Reshaping a nanobody against a Thermocladium SCP2 domain

A phenylalanine on a helix is the landmark of this site on the SCP2 domain-containing protein from Thermocladium. Greasy side chains surround it, with polar residues around the rim. Every structure and effect described here comes from computer prediction, and real binding may differ.

Target sequence: MSSEDPIQLLSNLIDANKQKIAEKMKNVDKVFQFQGSNLEAFYVQIKGGTASVVKGVHSSPNLSISISRDNLIKLIKGELDPISAFFKGQLMITKGNPMEAMDLINLMK

Starting nanobody: DVQLVESGGGSVQAGGSLRLSCAASGRTFSDLFMAWFRQAPGKEREFVVAIMWSGDYKSYADSVKGRFTISVDNAKDTVYLQMNSLKPEDTAVYYCAAKGYDSAVGKLQSYWGLGTQVTVSS

Folding the sequences together gives this model.
């Protein structure tokens, strides 16, 4: 099992992309919930050109994603394509329209 | 119901080109991800490329980057895969797939075509 923390990896990626988020996502107002095997529940909020990672379960996320801890680590590191994972069931959308995920995908690029 | 019909497969020598088509019918598909997968004999089906119907998102497997180009024609409800610089290892059955929220059914759906054979000889 990897010693890497997917919440910390995602937080680092957000910090590294702070300028892109501020410039390209200022009109985005969305909450992305993550849950899954061996994964502490957390959500990503993109609002007003910023993004944050918050532990816990949001009351009304725009999109809910089910993914294992190991697959999430691979996805963040670019070792797993999110659309391939979606087609294969390695990443599942449990609430919301999958098109909402495009902002999250663009954030991680 | 959504139906996906692949065409354009065939045999070609290494270095050649083919253009695959995936005609989508049944309904408007603007909210679906479209993808090509391929399966060689004795291997698992593998991801080749994906596109949003809007054309705003494209993702290629590393093995095909720079050689394959995906595009959409909204007027014809058709997705194209231009395959250049073909190699023997590209030999496979190529499947068109769609996945996303289907408003007529009110939930997530997956759709797969029957596949088209591509054979690349050395």
């Amino acid at each position: 099992m990897s010693s890497e923390d997917p919440i910390q990896l995602l937080s680092n990626l957000i910090d590294a992309n702070k300028q892109k988020i501020a410039e390209k996502m200022k009109n985005v107002d969305k909450v992305f919930q993550f849950q899954g095997s061996n994964l502490e529940a957390f959500y990503v909020q993109i609002k007003g050109g910023t993004a944050s990672v918050v532990k816990g379960v949001h009351s009304s996320p725009n999109l809910s994603i089910s993914i294992s801890r190991d697959n999430l680590i691979k996805l963040i590191k670019g070792e797993l394509d999110p659309i391939s994972a979606f087609f294969k069931g390695q990443l599942m959308i449990t609430k919301g329209n999958p098109m909402e995920a495009m902002d999250l995908i663009n954030l991680m690029k | 119901d959504v139906q996906l019909v692949e065409s354009g497969g065939g045999s070609v020598q290494a270095g050649g080109s083919l253009r695959l088509s995936c005609a989508a019918s049944g309904r408007t598909f603007s909210d679906l991800f479209m993808a090509w997968f391929r399966q060689a004999p004795g291997k698992e089906r593998e991801f080749v490329v994906a596109i949003m119907w809007s054309g705003d998102y494209k993702s290629y497997a590393d093995s095909v980057k720079g050689r394959f180009t995906i595009s959409v024609d909204n007027a014809k409800d058709t997705v194209y895969l231009q395959m250049n610089s073909l190699k023997p290892e590209d030999t496979a059955v190529y499947y068109c797939a769609a996945k996303g929220y289907d408003s007529a059914v009110g939930k997530l759906q997956s759709y797969w075509g029957l596949g088209t054979q591509v054979t690349v000889s050395s």

Numbering runs sequentially along each chain, without an antibody scheme. The landmark is target F87, which binder F33, A35, F37, A97 and K99 initially touch. Each design makes its swaps in the binder and is compared with the baseline, the best design so far.

The first design swaps Y to R at position 57 and K to E at position 107, a change predicted to help binding. In CDR2, Y57 lies against target I83, M102 and I105. Arginine instead rests on target P82 and I83 and forms a salt bridge with D81, although it also nears the like-charged K109. Position 107 makes no steady contact either way, so the salt bridge is the likelier explanation. Both swaps enter the baseline.

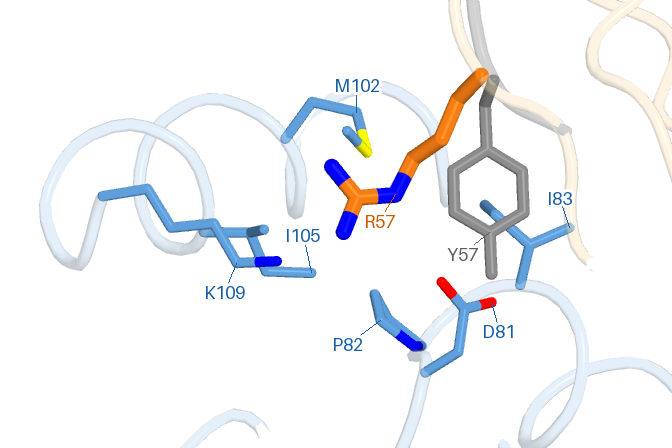
Y to R at position 57, with the old binder overlaid on the new pose, shows the old side chain in gray, the new in orange, and target residues including D81, I83 and K109 in blue. The close-ups each come from a single predicted structure, whose polar contacts are dashed; the text counts only contacts that most of the models share.

Swapping A to G at position 50 and R to S at position 57 is a predicted loss for binding. A50 gives up its contact with target F87, the salt bridge to target D81 disappears, and both new residues only graze I83. They are probably too small to fill the space. The baseline stays.

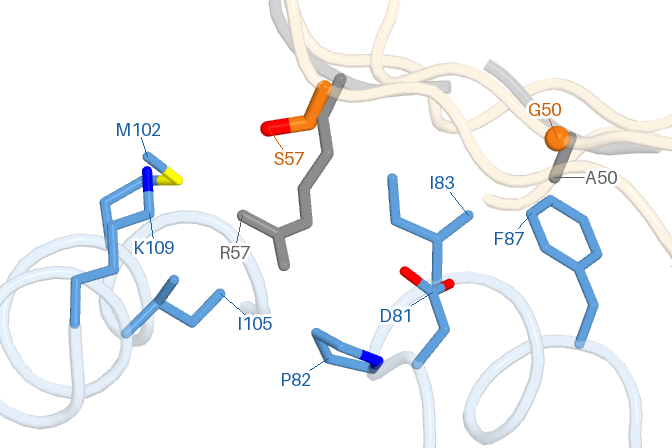
A to G at position 50 and R to S at position 57 appear near target D81, I83 and F87.

With D to R at position 31 and Y to F at position 101, predicted binding is much worse. In the baseline, D31 in CDR1 brushes target M99, while Y101 in CDR3 covers target G96, N97 and P98. The variant has no reliable pose, so its contacts cannot tell us whether the reversed charge or the missing hydroxyl matters. Neither swap is kept.

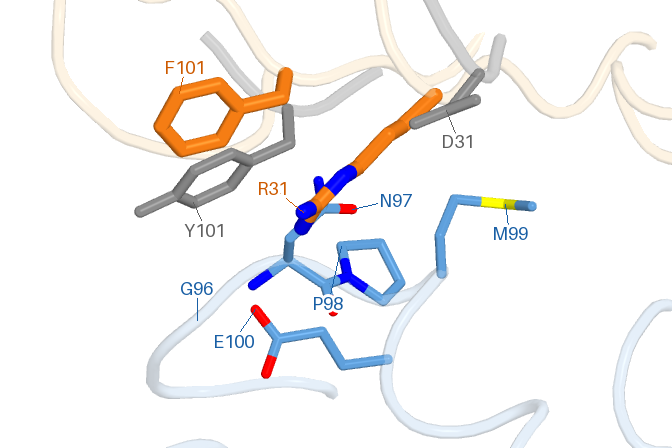
Y to F at position 101 and D to R at position 31 are overlaid on the earlier pose beside target G96 through E100.

With G to D at position 106 and L to V at position 108, modelled engagement with the target likely intensifies. Glycine has no steady contact, whereas aspartate forms a salt bridge with target K95 and a hydrogen bond to the G96 backbone. Valine keeps leucine's contacts with target F86 and P98. The new polar bonds plausibly explain the gain, and this design becomes the baseline.

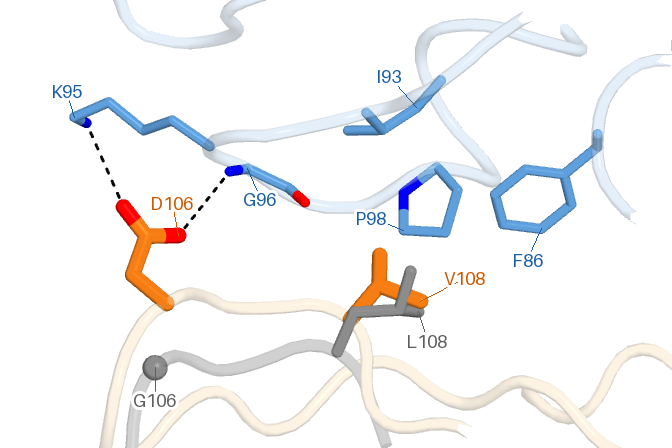
G to D at position 106 and L to V at position 108 are shown with target F86, K95, G96 and P98.

Relative to that baseline, R to L at position 57 and Y to S at position 101 make a much poorer predicted binder. R57, which in this baseline rests only on target I83, gives way to a leucine that also reaches M102. Serine, however, hardly meets the target's G96 to P98 stretch, and binder D106 loses its salt bridge. The tyrosine ring may help hold CDR3 in place. Both swaps are dropped.

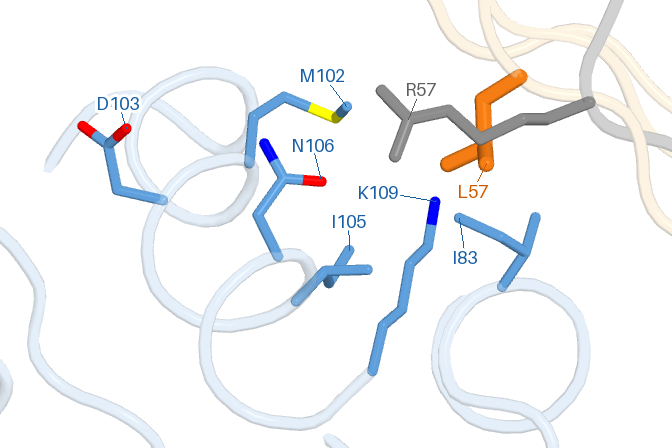
R to L at position 57 is drawn among target I83, M102, N106 and K109.

Changing A to K at position 97 and Y to E at position 101 is expected to hurt binding badly. Lysine makes fuller contact with target F87 than alanine, but glutamate retains only target N97, and binder D106 loses its bonds to K95 and G96. A carboxylate seems a poor substitute for a broad ring. The baseline holds.

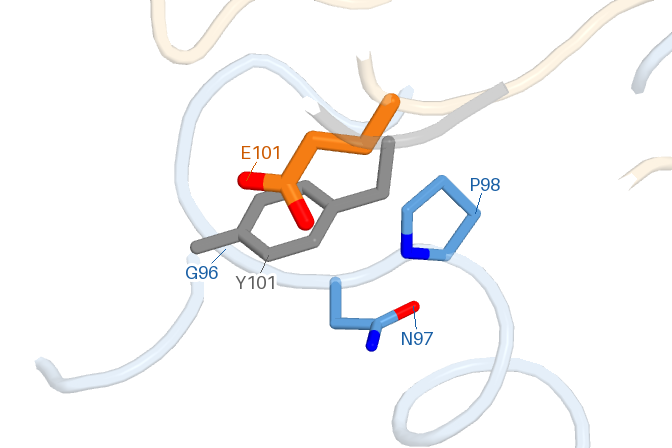
Y to E at position 101 faces target G96, N97 and P98.

The pairing of A to L at position 35 and S to A at position 59 is a large computed loss for binding. In the baseline, A35 sits against target F87 and S59 hydrogen-bonds to target D81. Leucine may crowd the ring, and alanine cannot make that bond, but no dependable pose emerges to check either idea. The pair is discarded.

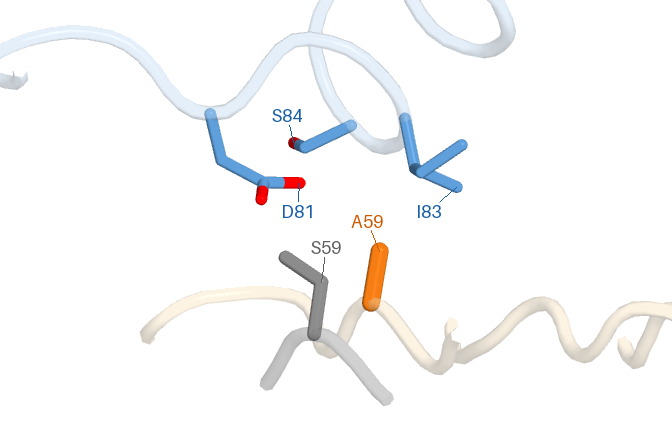
S to A at position 59 is shown beside target D81, I83 and S84.

Under S to M at position 30 and V to Y at position 108, modelled binding is far worse. Position 30 loses a faint touch on target M99. Tyrosine meets target F86 and P98 as valine does, but the binder shifts and its framework F47 leaves target F87 and K88. The larger ring may push the partners out of register. Neither swap carries forward.

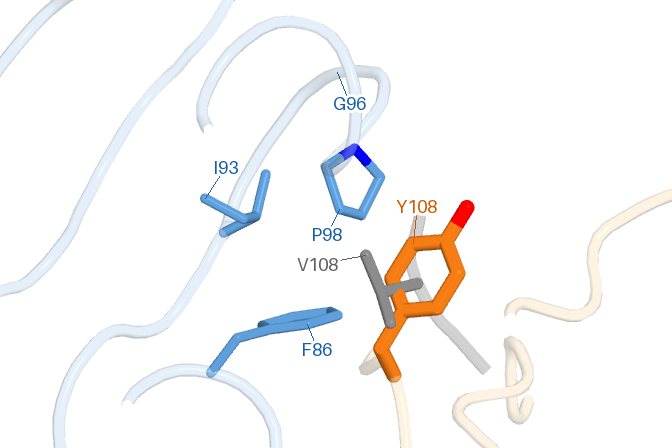
V to Y at position 108 appears with target F86, I93, G96 and P98.

With F to V at position 33 and S to Y at position 59, predicted engagement fades sharply. F33 spans target F86, F87, P98, M99 and M102, and valine misses F87 and M102. Tyrosine abandons target D81 for hydrogen bonds to D103 and the M99 backbone, while the binder moves and its F47 loses its original contacts. The new bonds apparently cannot make up for the disturbed hydrophobic core, and the baseline remains.

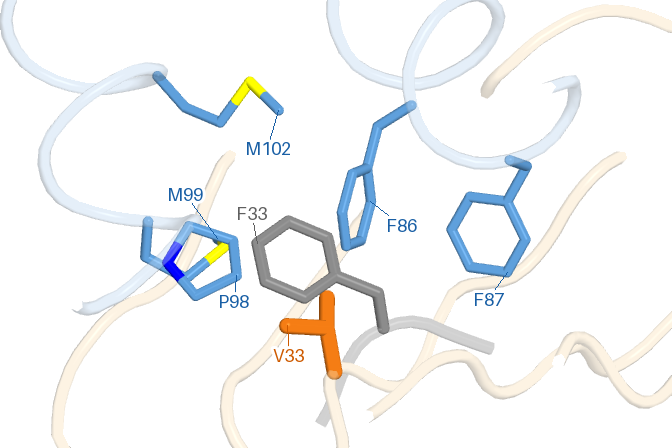
F to V at position 33 is drawn against target F86, F87, P98, M99 and M102.

Against the baseline, Y to G at position 101 and V to S at position 108 yield a far poorer modelled binder. Glycine only skims target P98, serine has no steady contact, and the pose moves. Both swaps remove nonpolar surface that covered P98, which probably loosens the hold of CDR3. They are set aside.

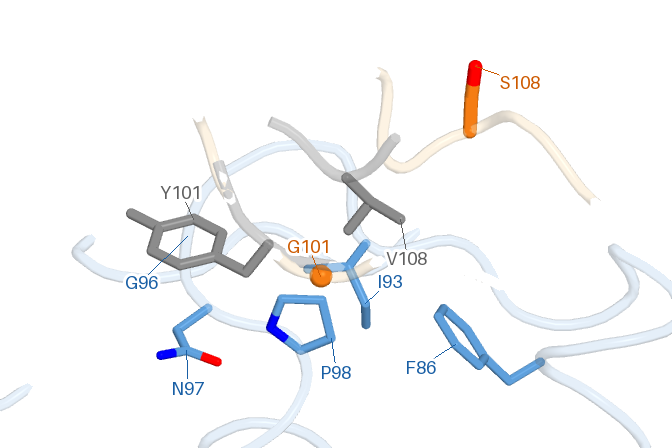
Y to G at position 101 and V to S at position 108 are shown near target F86 and G96 through P98.

The change of S to D at position 54 and S to N at position 59 is predicted to hurt binding. Position 54 loses a marginal contact with target M99. Asparagine still touches target D81 but hydrogen-bonds to S84 instead. Serine may suit the aspartate better, though the paired swaps leave that uncertain. The baseline is unchanged.

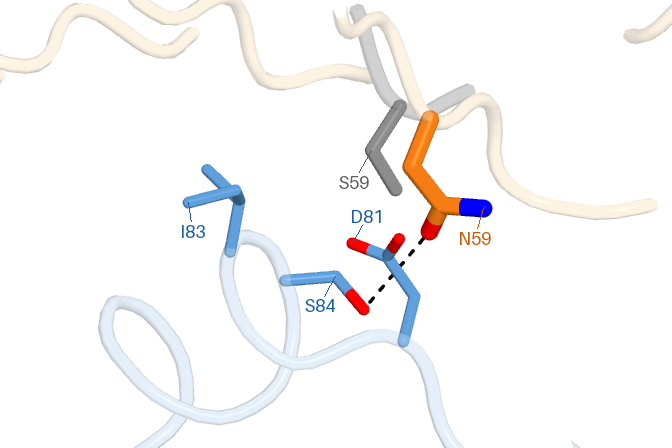
S to N at position 59 sits beside target D81, I83 and S84.

Swapping F to S at position 33 and D to F at position 106 is an expected loss for binding. Serine keeps only target F87 from the broad patch under F33. The phenylalanine at 106 grazes target K95 and G96 but cannot bond to them as aspartate does. Each swap seems to put the wrong chemistry against its patch, and neither is kept.

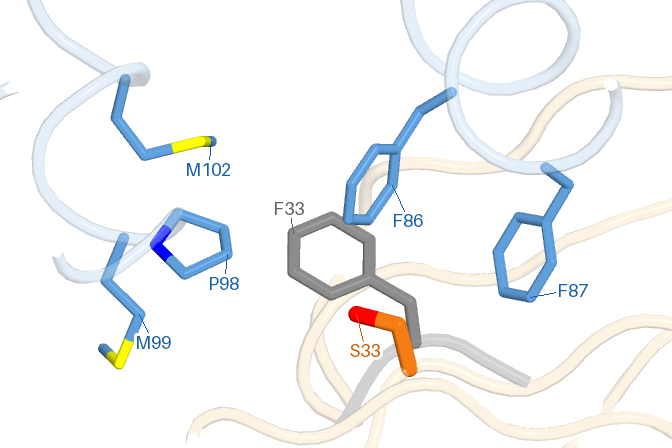
F to S at position 33 is shown with target F86, F87, P98, M99 and M102.

Under R to G at position 57 and K to R at position 99, computed binding is much worse. Arginine at 99 keeps lysine's contacts with target F86 and F87 and adds a hydrogen bond to the F86 backbone. Glycine nearly loses target I83, and binder F33 leaves M102. The lost packing may outweigh the added bond, and the baseline stays.

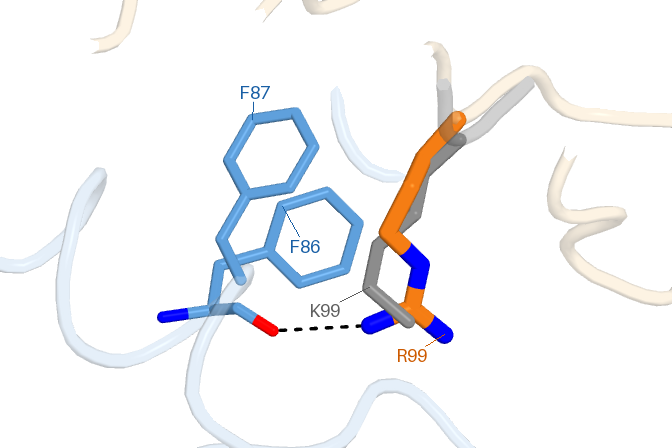
K to R at position 99 lies alongside target F86 and F87.

With A to P at position 97 and Y to R at position 101, expected engagement falls steeply. Proline gains contact with target F87, but arginine only skims target I93 through P98, where tyrosine lay firmly on G96 to P98. Binder D106 again loses its bonds, suggesting that length cannot replace the ring's fit. The design is dropped.

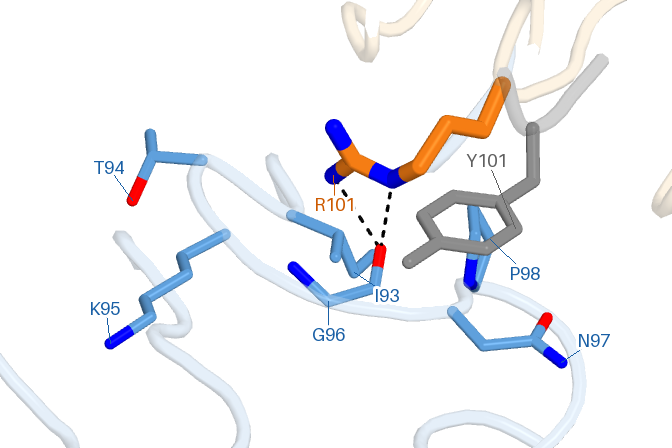
Y to R at position 101 is drawn along target I93 through P98.

Relative to the baseline, F to P at position 29 and M to F at position 34 make a better predicted binder. Position 29 has no steady target contact before or after, and position 34 only brushes target F87 in both. The contacts do not explain the gain, though the swaps might shape CDR1 from within. This design becomes the baseline.

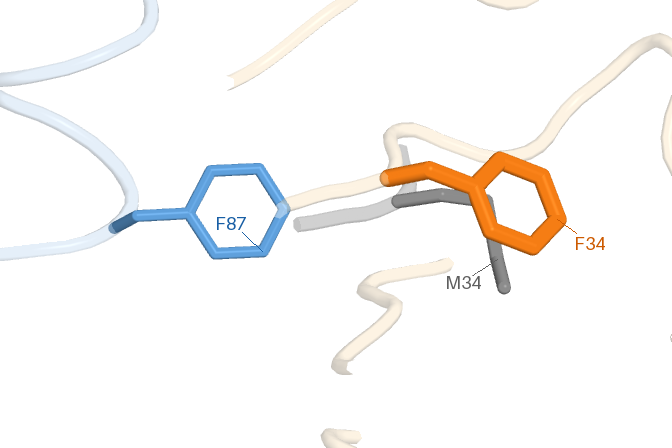
M to F at position 34 is shown near target F87.

Changing L to S at position 32 and M to A at position 52 hurts predicted binding. Position 32 stays out of steady contact, while alanine gives up methionine's packing on target I83 and M99. Binder R57, which in this baseline bonds to target D81 and N106, turns to D103 instead. Methionine may both cover the greasy surface and support its neighbor. Both swaps are left behind.

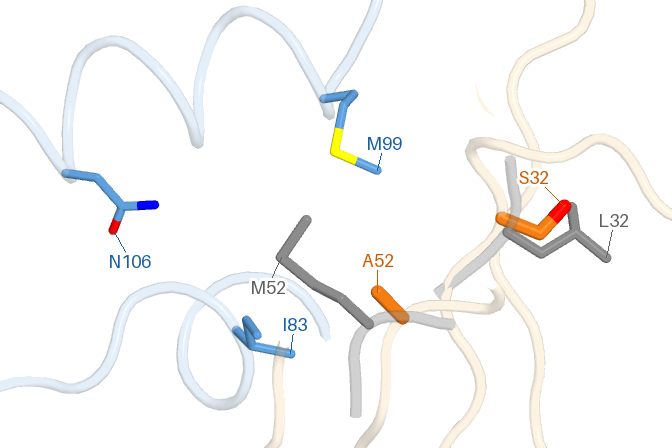
M to A at position 52 and L to S at position 32 appear with target I83, M99 and N106.

The combination of A to K at position 35 and Y to Q at position 101 is a major predicted loss for binding. It puts a long, charged side chain where alanine meets target F87 and removes the ring over target G96 to P98. Either could be disruptive, but no trustworthy pose results. The baseline holds.

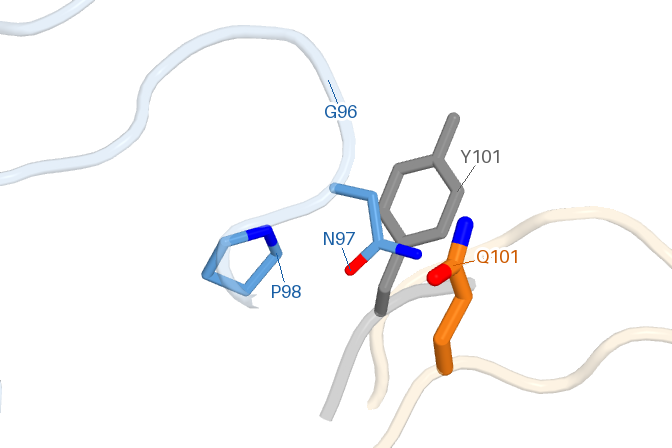
Y to Q at position 101 is overlaid on the earlier pose beside target G96, N97 and P98.

Under A to L at position 35 and R to L at position 57, modelled binding is far worse. L35 still touches target F87, but binder F37 loses that ring and binder F33 loses F86 and M102, which suggests crowding. L57 lies on target I83 and M102 but forfeits arginine's bonds to D81 and N106. Neither swap is kept.

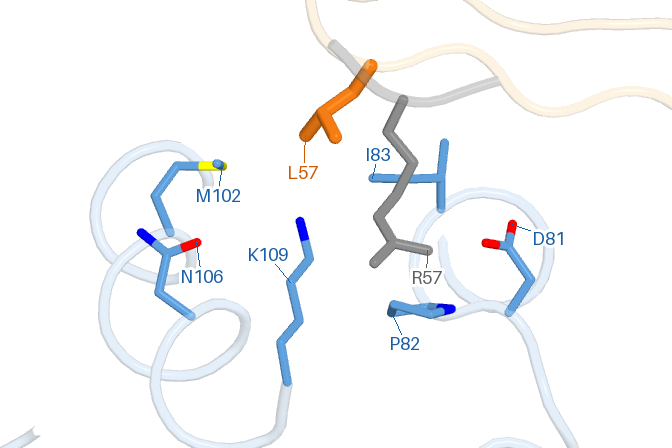
R to L at position 57 is shown among target D81, P82, I83, M102 and N106.

With F to S at position 33 and S to L at position 59, predicted engagement weakens greatly. Serine again retains only target F87. Leucine touches target D81 and I83 but cannot make the hydrogen bonds that S59 forms with D81 and S84 in this baseline. The design probably suffers at both core and rim, and is discarded.

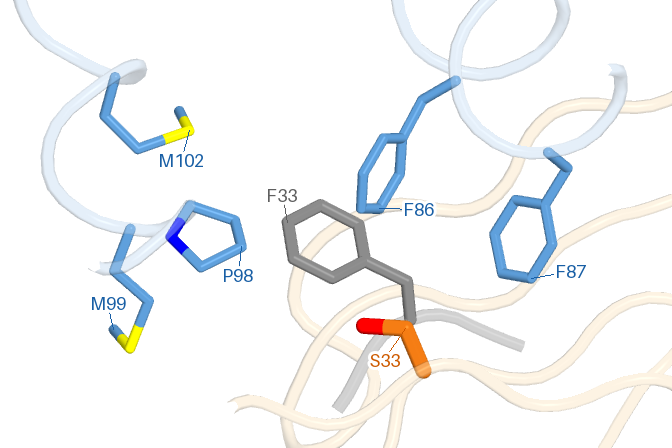
F to S at position 33 is drawn facing target F86, F87, P98, M99 and M102.

The best design overall carries P29, F34, R57, D106, E107 and V108. It is predicted to bind far better than the starting nanobody, with a confidently modelled interface.

Final nanobody: DVQLVESGGGSVQAGGSLRLSCAASGRTPSDLFFAWFRQAPGKEREFVVAIMWSGDRKSYADSVKGRFTISVDNAKDTVYLQMNSLKPEDTAVYYCAAKGYDSAVDEVQSYWGLGTQVTVSS

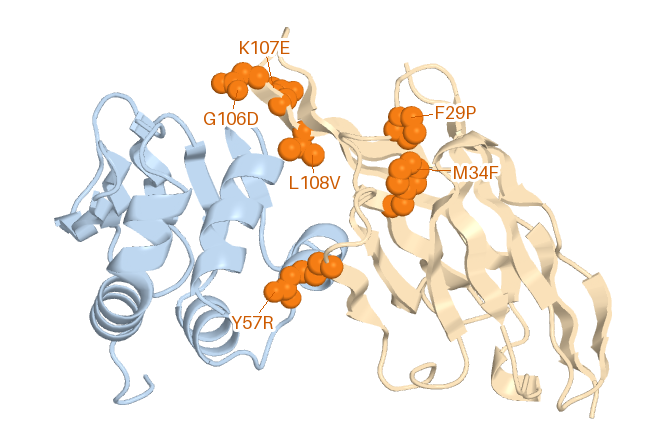
The final complex shows the target in pale blue, the binder in pale orange, and the side chains that differ from the start as orange spheres.

The predictions favor a close-fitting hydrophobic center, with the caution that swaps come in pairs and individual roles are inferred. Binder F33 supplies a broad ring over target F86, F87, P98, M99 and M102. Framework F37 and F47, small A35 and A50, and the long chain of K99 surround target F87. M52 covers target I83 and M99, Y101 lies over G96 to P98, and a compact nonpolar V108 meets F86 and P98.

At the rim, the predictions favor matched polar partners: binder R57 and S59 for target D81, and binder D106 for target K95 and the G96 backbone. P29 and F34 are worth keeping together, although their role is unexplained. They disfavor designs that shrink F33 or M52, replace Y101 or S59, enlarge A35, put a bulky or polar residue at 108, or remove the charges at 57 and 106.